# Substitutions in a minibinder against RsfS

The starting design was a helical minibinder of 79 residues, and modelling could not place it on its target with any confidence. That target was the ribosomal silencing factor RsfS from Chloroflexota. All structures and binding effects described here were inferred by computation, not observed in experiments.

Target sequence: MWYHSFRPVSNRARRALLDSETLAQRAVDVLSDRKALDIALIDISKNATFTDYFVIATAQSPLQFNALAEYLESDLGPEGVDLRHKEGTPDSGWMLLDFGDIIVHIFSPEQRQYYRLEDLWGRTSPVVRFAD

Starting binder sequence: PLSEEDREYLERMLRVYEELKRARERGVGLGPEIANFLLLAEAIVEGDIEDDEAIKLVLDFIRRNEELILRALEEVRRR

In silico complex, binder last:
């Protein structure tokens, strides 16, 4: 009697690179799942060569700052996306996470309003905002 | 279009960018304002930002953060 339905084990063949749009959407999903506010995605690929997307979000507490950064690193790392550079602290109200093809900016509400990076880059680049 | 004053200021701040860029390549952490300054300045240098109105917005960012940028420059020069 033949009981075994053969299925291949899940193929985790590592892709050398995810495209940058997929990577940006993954970052948006992580931030949204962890309740970051005012998430904006900016496609700067037409106006810059150093990265393709900015992902901008607001954290309401220092604990949320650290959690968001940690979850981004843990979600993207297995996909072969390494954090190249990290700047800032929760106490400063701005953290910049450079993943190469995308750069994630996490702000406190006060620093988000002060710097308004999406307004600066959005003058020449498409901006998509995500509902809370 | 950019005024002569804006062009002269941009040229000066791009020289500051070159010094700070070398420090960042050595792994010196300079804070997110400086990191964003370096990204914007590099975009101008690489020709990715050529529109005068966009450059004016970059100059506004630089002016708002000038004291912090120049302090970073002083710190880098001491090393």
């Amino acid at each position: 009697m033949w009981y075994h339905s053969f299925r291949p084990v899940s193929n985790r063949a590592r892709r050398a690179l995810l495209d940058s749009e997929t990577l940006a959407q993954r970052a948006v999903d992580v931030l949204s799942d962890r309740k970051a506010l005012d998430i904006a995605l900016i496609d700067i690929s037409k106006n810059a060569t150093f990265t393709d997307y900015f992902v901008i979000a607001t954290a309401q507490s220092p604990l949320q700052f650290n959690a968001l950064a940690e979850y981004l690193e843990s979600d993207l790392g297995p996909e072969g996306v390494d954090l190249r550079h990290k700047e800032g602290t929760p106490d400063s109200g701005w953290m910049l996470l450079d993943f190469g093809d995308i750069i994630v900016h996490i702000f406190s509400p006060e620093q988000r309003q002060y710097y308004r990076l999406e307004d600066l880059w959005g003058r020449t680049s498409p901006v998509v905002r995500f509902a809370d | 279009p950019l005024s002569e004053e804006d062009r002269e200021y941009l040229e000066r701040m791009l020289r500051v960018y070159e010094e700070l860029k070398r420090a960042r390549e050595r792994g010196v952490g300079l804070g997110p304002e400086i990191a964003n300054f370096l990204l914007l300045a590099e975009a101008i240098v690489e020709g990715d930002i050529e529109d005068d109105e966009a450059i004016k917005l970059v100059l506004d960012f630089i002016r708002r953060n000038e004291e912090l940028i120049l302090r970073a420059l002083e710190e880098v020069r001491r090393r």

Each step made one or two substitutions in the parent sequence, meaning the best design up to that point.

## 1. A35Q and L57F

Binder A35 in helix 2 became glutamine, and L57 in helix 3 became phenylalanine. Without a reliable starting pose, neither old residue had assignable contacts. Following these substitutions, the binder was predicted to bind about as tightly as the parent sequence.

Q35 lay against target L96, and F57 against target L120 and R123. These contacts brought no evident net benefit, and neither substitution was kept.

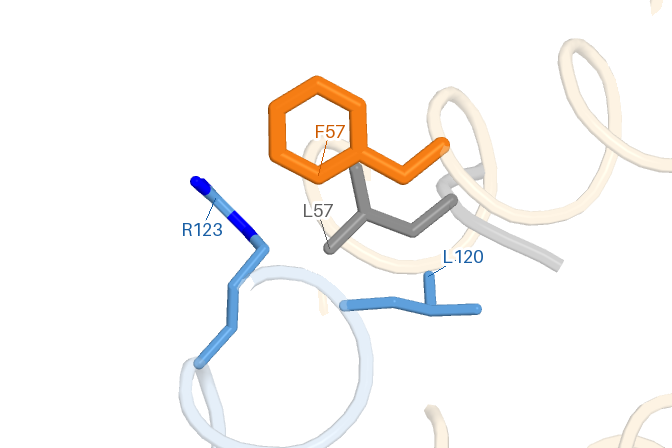
L57F beside target L120 and R123, with the old side chain in gray, the new one in orange and target residues in blue. Each close-up shows one of several predicted models, with close polar atoms joined by dashes; the description keeps to bonds found in a majority of the models.

## 2. D48F and R64K

Binder loop residue D48 became phenylalanine, and R64 in helix 3 became lysine. Their original contacts were likewise unknown. Compared with the parent sequence, this binder showed a gain in predicted affinity, and both substitutions were carried forward.

F48 rested on target loop residues N47, A48 and T49, while K64 lay along target Y114 and hydrogen-bonded to its backbone. An aromatic ring covering the loop and an amine reaching the backbone could each have helped, but their contributions were not separated.

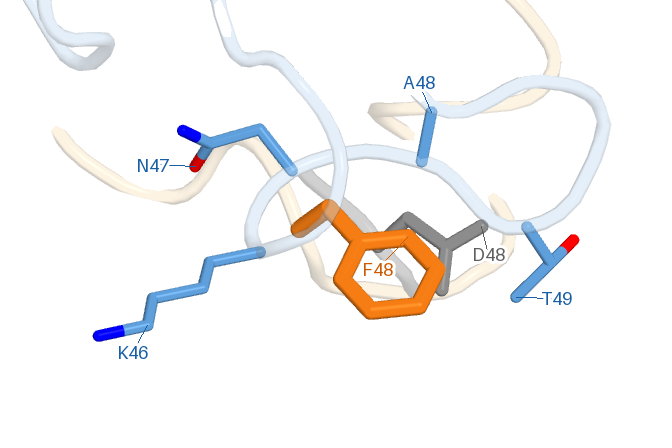
D48F with target K46, N47, A48 and T49.

## 3. N36T

Binder N36 in helix 2, which touched target W94 and L117 and hydrogen-bonded to W121, became threonine. In the predictions, the variant looked like a better binder than the parent sequence, and it became the new parent.

T36 retained only the W94 contact, and binder A43 lost touch with target W121, so the contacts did not explain the gain. Possibly a compact, less polar side chain was cheaper to bury beside tryptophan than an amide.

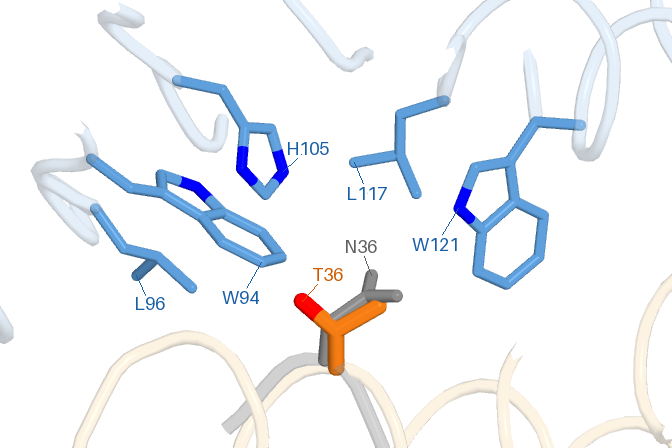
N36T among target W94, L96, H105, L117 and W121.

## 4. L39Q

Glutamine replaced binder L39, a helix 2 residue that sat against target F50 and F54. Computed affinity improved over the parent sequence, and the substitution was kept.

Q39 touched target F50 and W121. Binder A43 regained target W121, while binder E53 and F61 lost target R123 and L117, respectively. Glutamine may have suited this aromatic patch because it can lay its methylenes and flat amide against rings while leaving its tip accessible to water.

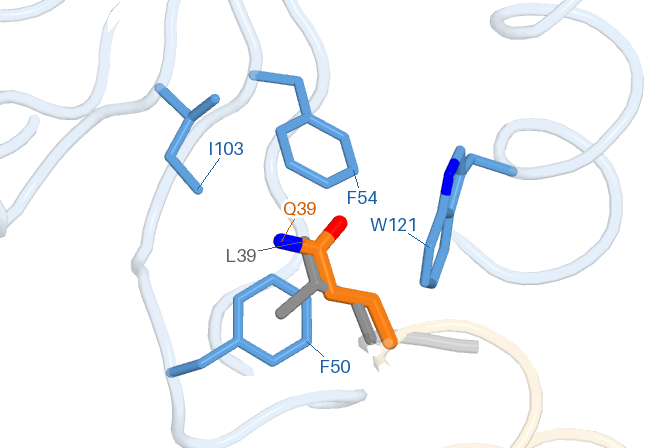
L39Q with target F50, F54, I103 and W121.

## 5. A43F

Binder A43 in helix 2, in contact with target W121, was enlarged to phenylalanine. After this change, the binder was expected to hold the target about as tightly as the parent sequence, which stayed in place.

F43 reached target N47, A48 and F50 as well as W121, but binder F48 lost its contact with target A48. The two binder rings may have competed for one surface, offsetting any benefit.

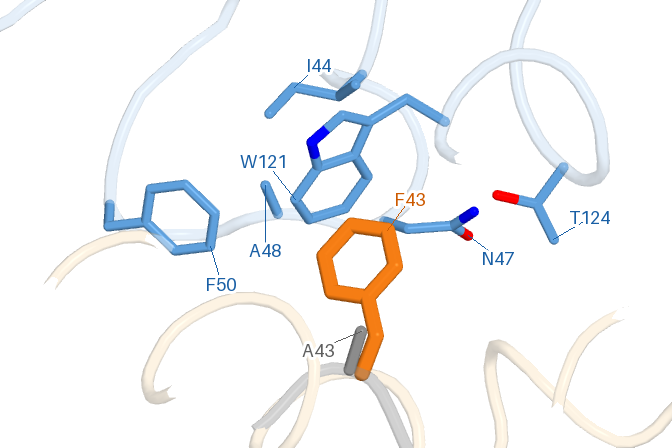
A43F amid target I44, N47, A48, F50, W121 and T124.

## 6. E42D

Binder E42 in helix 2 only grazed target T49 and F50, and was shortened to aspartate. Relative to the parent sequence, the variant showed essentially no change in modelled affinity and was not adopted.

D42 made no lasting contact with the target, while binder F61 picked up target L120. The glutamate had probably contributed little direct binding, and aspartate preserved its charge.

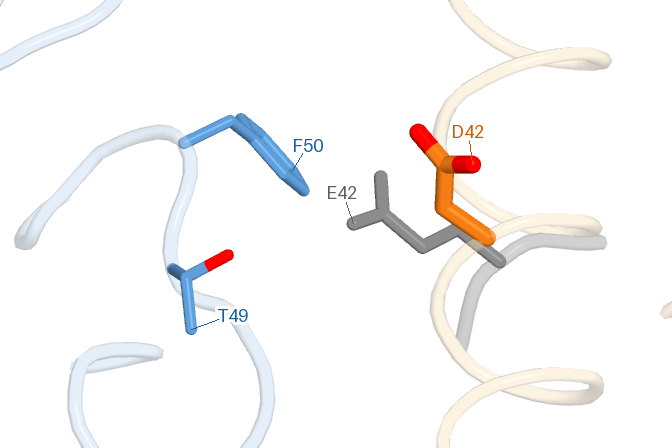
E42D near target T49 and F50.

## 7. L40F

Phenylalanine replaced binder L40, which lay in helix 2 against target L120 and W121. The modelled variant looked like a worse binder than the parent sequence, so leucine stayed.

F40 kept both contacts and added target L117. Although the chemistry matched this hydrophobic helix, the larger, rigid ring may have crowded it. Touching more residues need not mean fitting them better.

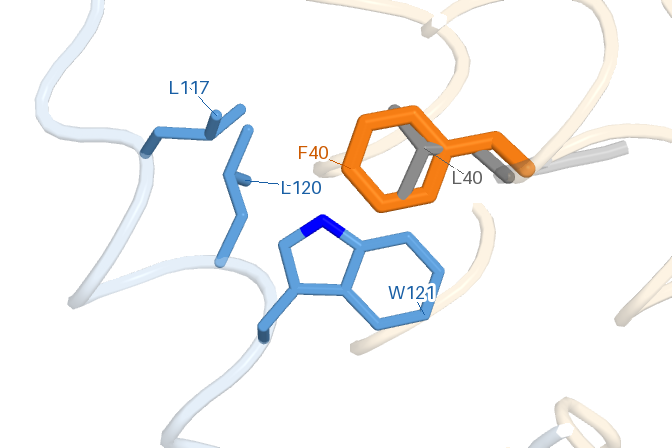
L40F with target L117, L120 and W121.

## 8. P32V

Binder P32, near the start of helix 2, nestled against target E87, G88, W94 and L96. It was changed to valine. Predicted affinity declined from that of the parent sequence, and the substitution was dropped.

V32 touched the same residues, so the contacts alone did not account for the loss. Proline restricts the backbone and is well suited to the first turn of a helix, and that geometry may have mattered here.

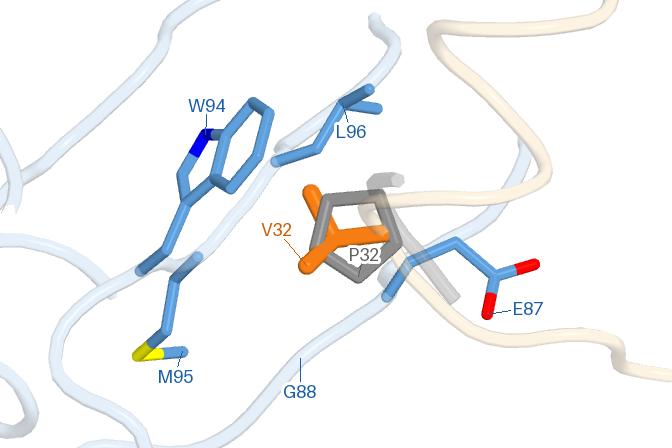
P32V beside target E87, G88, W94, M95 and L96.

## 9. E33I

Binder E33 in helix 2, which leaned on target W94, became isoleucine. With this substitution, the binder was predicted to bind far less tightly than the parent sequence, and glutamate was retained.

I33 touched target W94 and Y115, while binder N65 lost its packing against Y115. Binder E53 and F61 gained target R123 and L120, respectively. The branched side chain may have disturbed the fit around Y115, though loss of the negative charge could also have mattered.

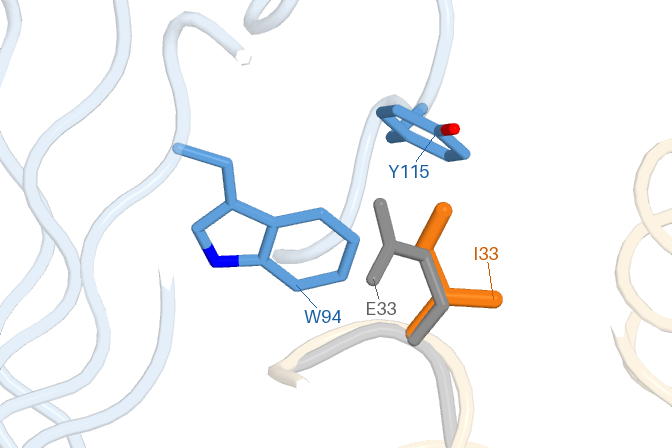
E33I with target W94 and Y115.

## 10. N65D

Binder N65 in helix 3 lay against target Y115 and hydrogen-bonded to it. The binder carrying aspartate there showed no appreciable change in computed affinity from the parent sequence and was not carried forward.

D65 preserved both interactions, suggesting that either short polar side chain could partner the tyrosine. Elsewhere, binder E46 gained a hydrogen bond to target T49, and binder F61 replaced L57 in contacting target L120.

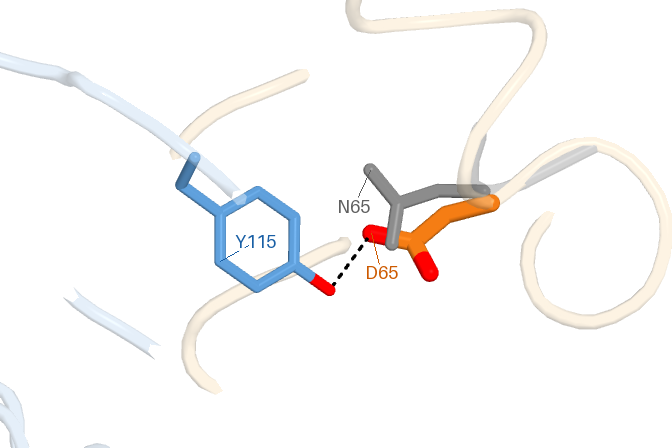
N65D beside target Y115, with the old binder laid onto the new pose.

## 11. F48V

Binder loop residue F48, then touching target K46, N47 and A48, was reduced to valine. The variant was predicted to be neither a better nor a worse binder than the parent sequence, so F48 remained.

V48 still covered target N47 and A48. Binder T36 gained target L117, binder A54 gained target R123, and binder E46 hydrogen-bonded to target T49, while binder Q39 lost target W121. A smaller hydrophobic side chain apparently sufficed on this loop.

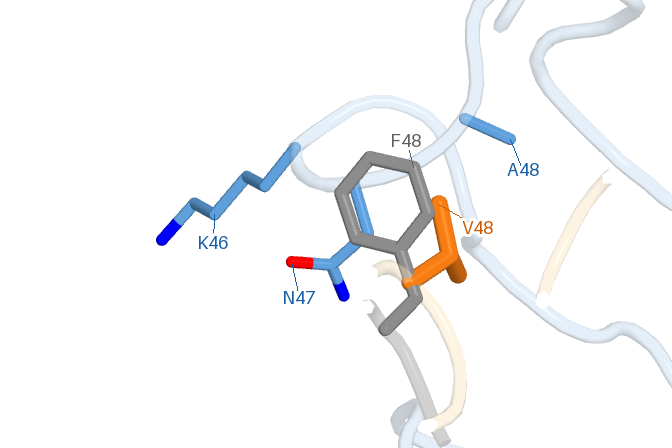
F48V with target K46, N47 and A48.

## 12. L40S

Binder L40, seated against target L120 and W121, was this time changed to serine. Modelled affinity made no real departure from that of the parent sequence, which was retained.

S40 touched only W121, but binder helix 3 gained contacts: E53 and A54 with target R123, and V58 with target L120. These may have compensated for the missing leucine. Taken with L40F, this suggested that the position tolerated shrinking better than enlargement.

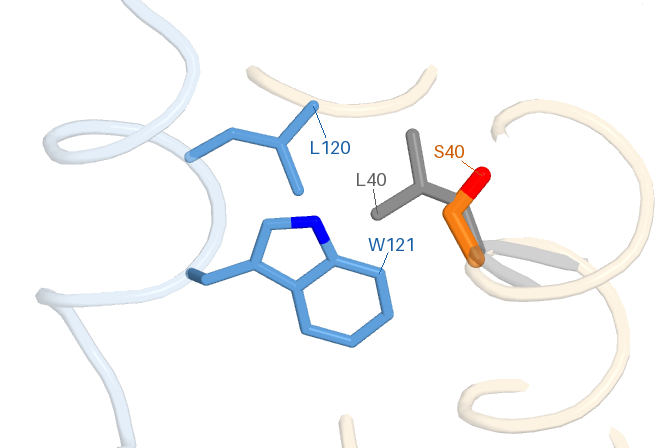
L40S beside target L120 and W121.

## 13. K64W

Binder K64 in helix 3 hydrogen-bonded to the backbone of target Y114 and lay along Y114 and Y115. Following its replacement by tryptophan, the binder was expected to bind much less tightly than the parent sequence, and lysine stayed.

W64 only brushed the tyrosines and lacked the hydrogen bond, and binder A43 lost target W121. A rigid indole probably could not follow the path by which the flexible lysine reached the backbone.

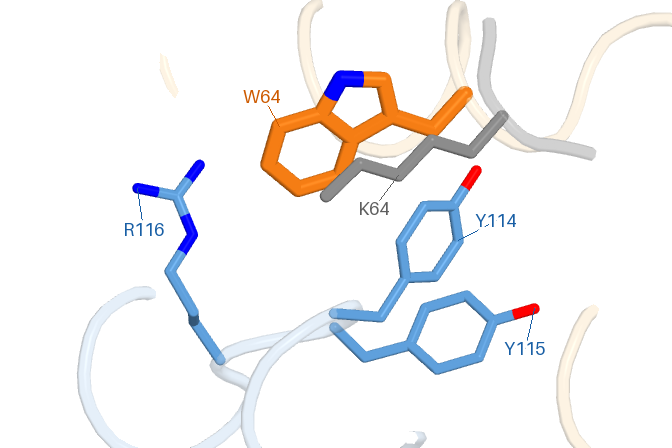
K64W with target Y114, Y115 and R116.

## 14. G29N

Binder loop residue G29, in marginal contact with target E87, became asparagine. Against the parent sequence, this binder showed about the same predicted affinity and was not kept.

N29 made fuller contact with E87 but found no other partner. The loop apparently had room for a side chain, although this contact alone added little.

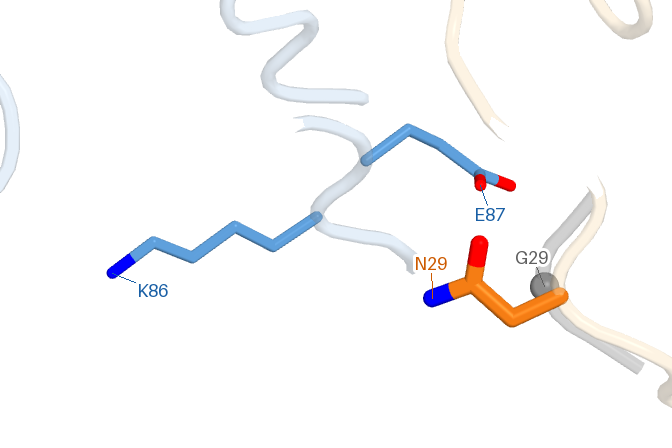
G29N near target K86 and E87.

## 15. P32L

Leucine replaced binder P32 at its seat on target E87, G88, W94 and L96. By prediction, the variant looked like a far worse binder than the parent sequence, and it was discarded.

The binder could no longer be placed reliably, so no new contacts could be assigned. As with valine, losing proline's compact ring probably hurt, and the longer leucine may also have been too large for the site.

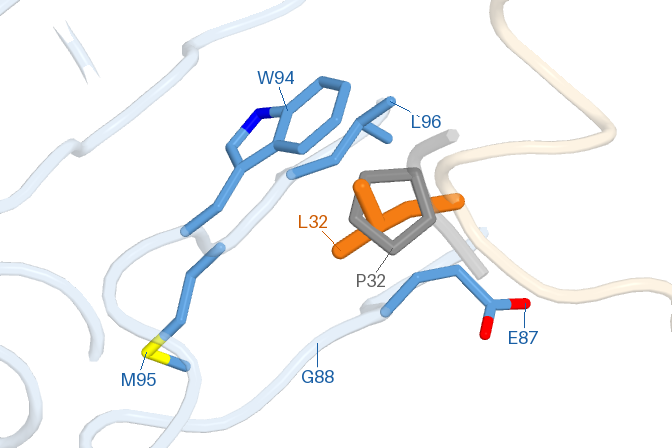
P32L with target E87, G88, W94, M95 and L96.

## 16. G29R

Binder G29, still only skimming target E87 from its loop, became arginine. Computed affinity improved over the parent sequence, and the substitution was carried forward.

R29 lay against target H85 and E87 and hydrogen-bonded to H85. Binder E53 and A54 gained target R123, binder F61 gained target L120, and binder A43 lost target W121. Arginine's reach to H85 probably set it apart from asparagine, and its positive charge may have suited the neighboring E87.

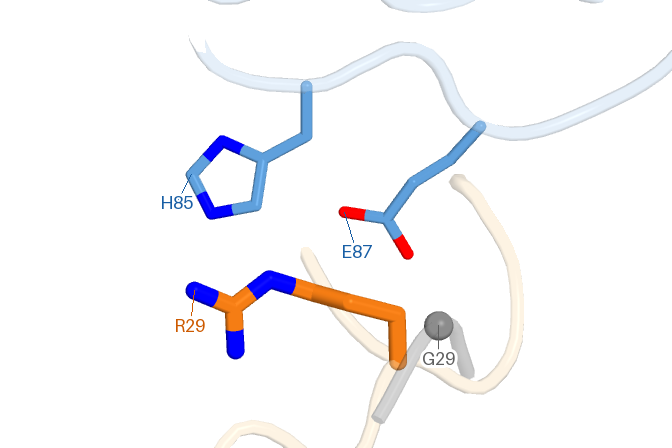
G29R beside target H85 and E87.

## 17. E42P and F48E

Binder E42, lightly touching target T49 and F50, became proline, and binder F48, spanning target K46 through T49, became glutamate. After these substitutions, the binder was predicted to bind far less tightly than the parent sequence, and neither was kept.

P42 had no persistent target contact, E48 touched only target N47 and A48, and binder Q39 lost target W121. Proline may have distorted helix 2, and a carboxylate may have been a poor replacement for a hydrophobic group. Either or both could have caused the loss.

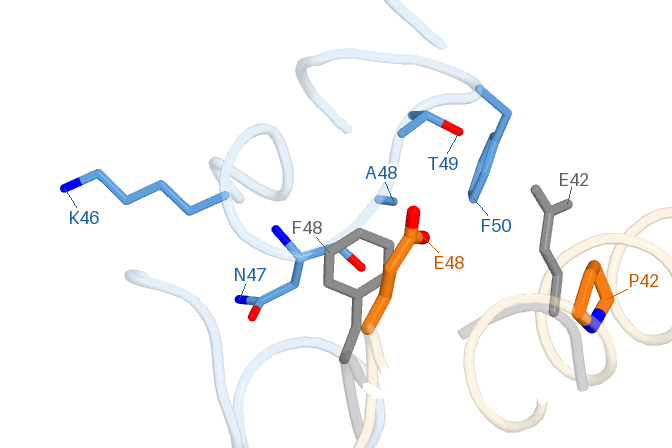
F48E and E42P with target K46, N47, A48, T49 and F50.

## 18. A35N

Binder A35 in helix 2, just within reach of target E87 and L96, became asparagine. Compared with the parent sequence, this binder showed a loss of predicted affinity, and alanine was retained.

N35 hydrogen-bonded to target E87, while binder R29 lost its contact with that residue. The new bond may have displaced a more useful interaction. Glutamine here had shown no net cost in step 1, but it came with L57F in a binder lacking R29.

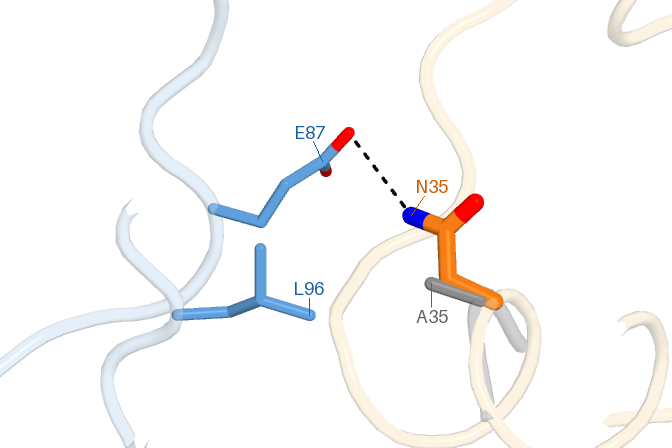
A35N near target E87 and L96.

## The final design and what the predictions favored

The best design overall came from step 16 and carried G29R, N36T, L39Q, D48F and R64K. It was predicted to bind far better than the start, with a confidently modelled interface.

Final binder sequence: PLSEEDREYLERMLRVYEELKRARERGVRLGPEIATFLQLAEAIVEGFIEDDEAIKLVLDFIRKNEELILRALEEVRRR

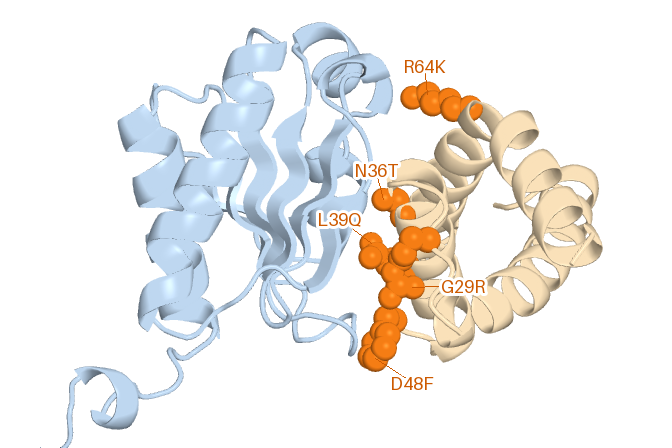
The whole final complex, with the target in pale blue, the binder in pale orange and side chains that differ from the start as orange spheres.

The interface centered on aromatic and aliphatic target residues. Binder P32, E33 and T36 gathered around target W94, binder Q39 and L40 met target W121, and binder L57 and F61 covered target L120. Here the predictions favored proline at binder position 32, glutamate over isoleucine at 33, threonine over asparagine at 36 and glutamine over leucine at 39. Greater hydrophobicity was no dependable guide.

Polar interactions surrounded this center. Binder R24 and D51 formed salt bridges with target E87 and R123, respectively, and the binder G31 backbone hydrogen-bonded to E87, though none of these positions was varied. The predictions favored a long arginine at binder position 29 to reach target H85, and lysine over tryptophan at 64 for the target Y114 backbone. They accepted asparagine or aspartate at 65, and either phenylalanine or valine at 48.

The changes to avoid, on these predictions, were replacing binder P32, placing isoleucine at 33 or asparagine at 35, introducing large aromatic rings at 40 or 64, and combining proline at 42 with glutamate at 48.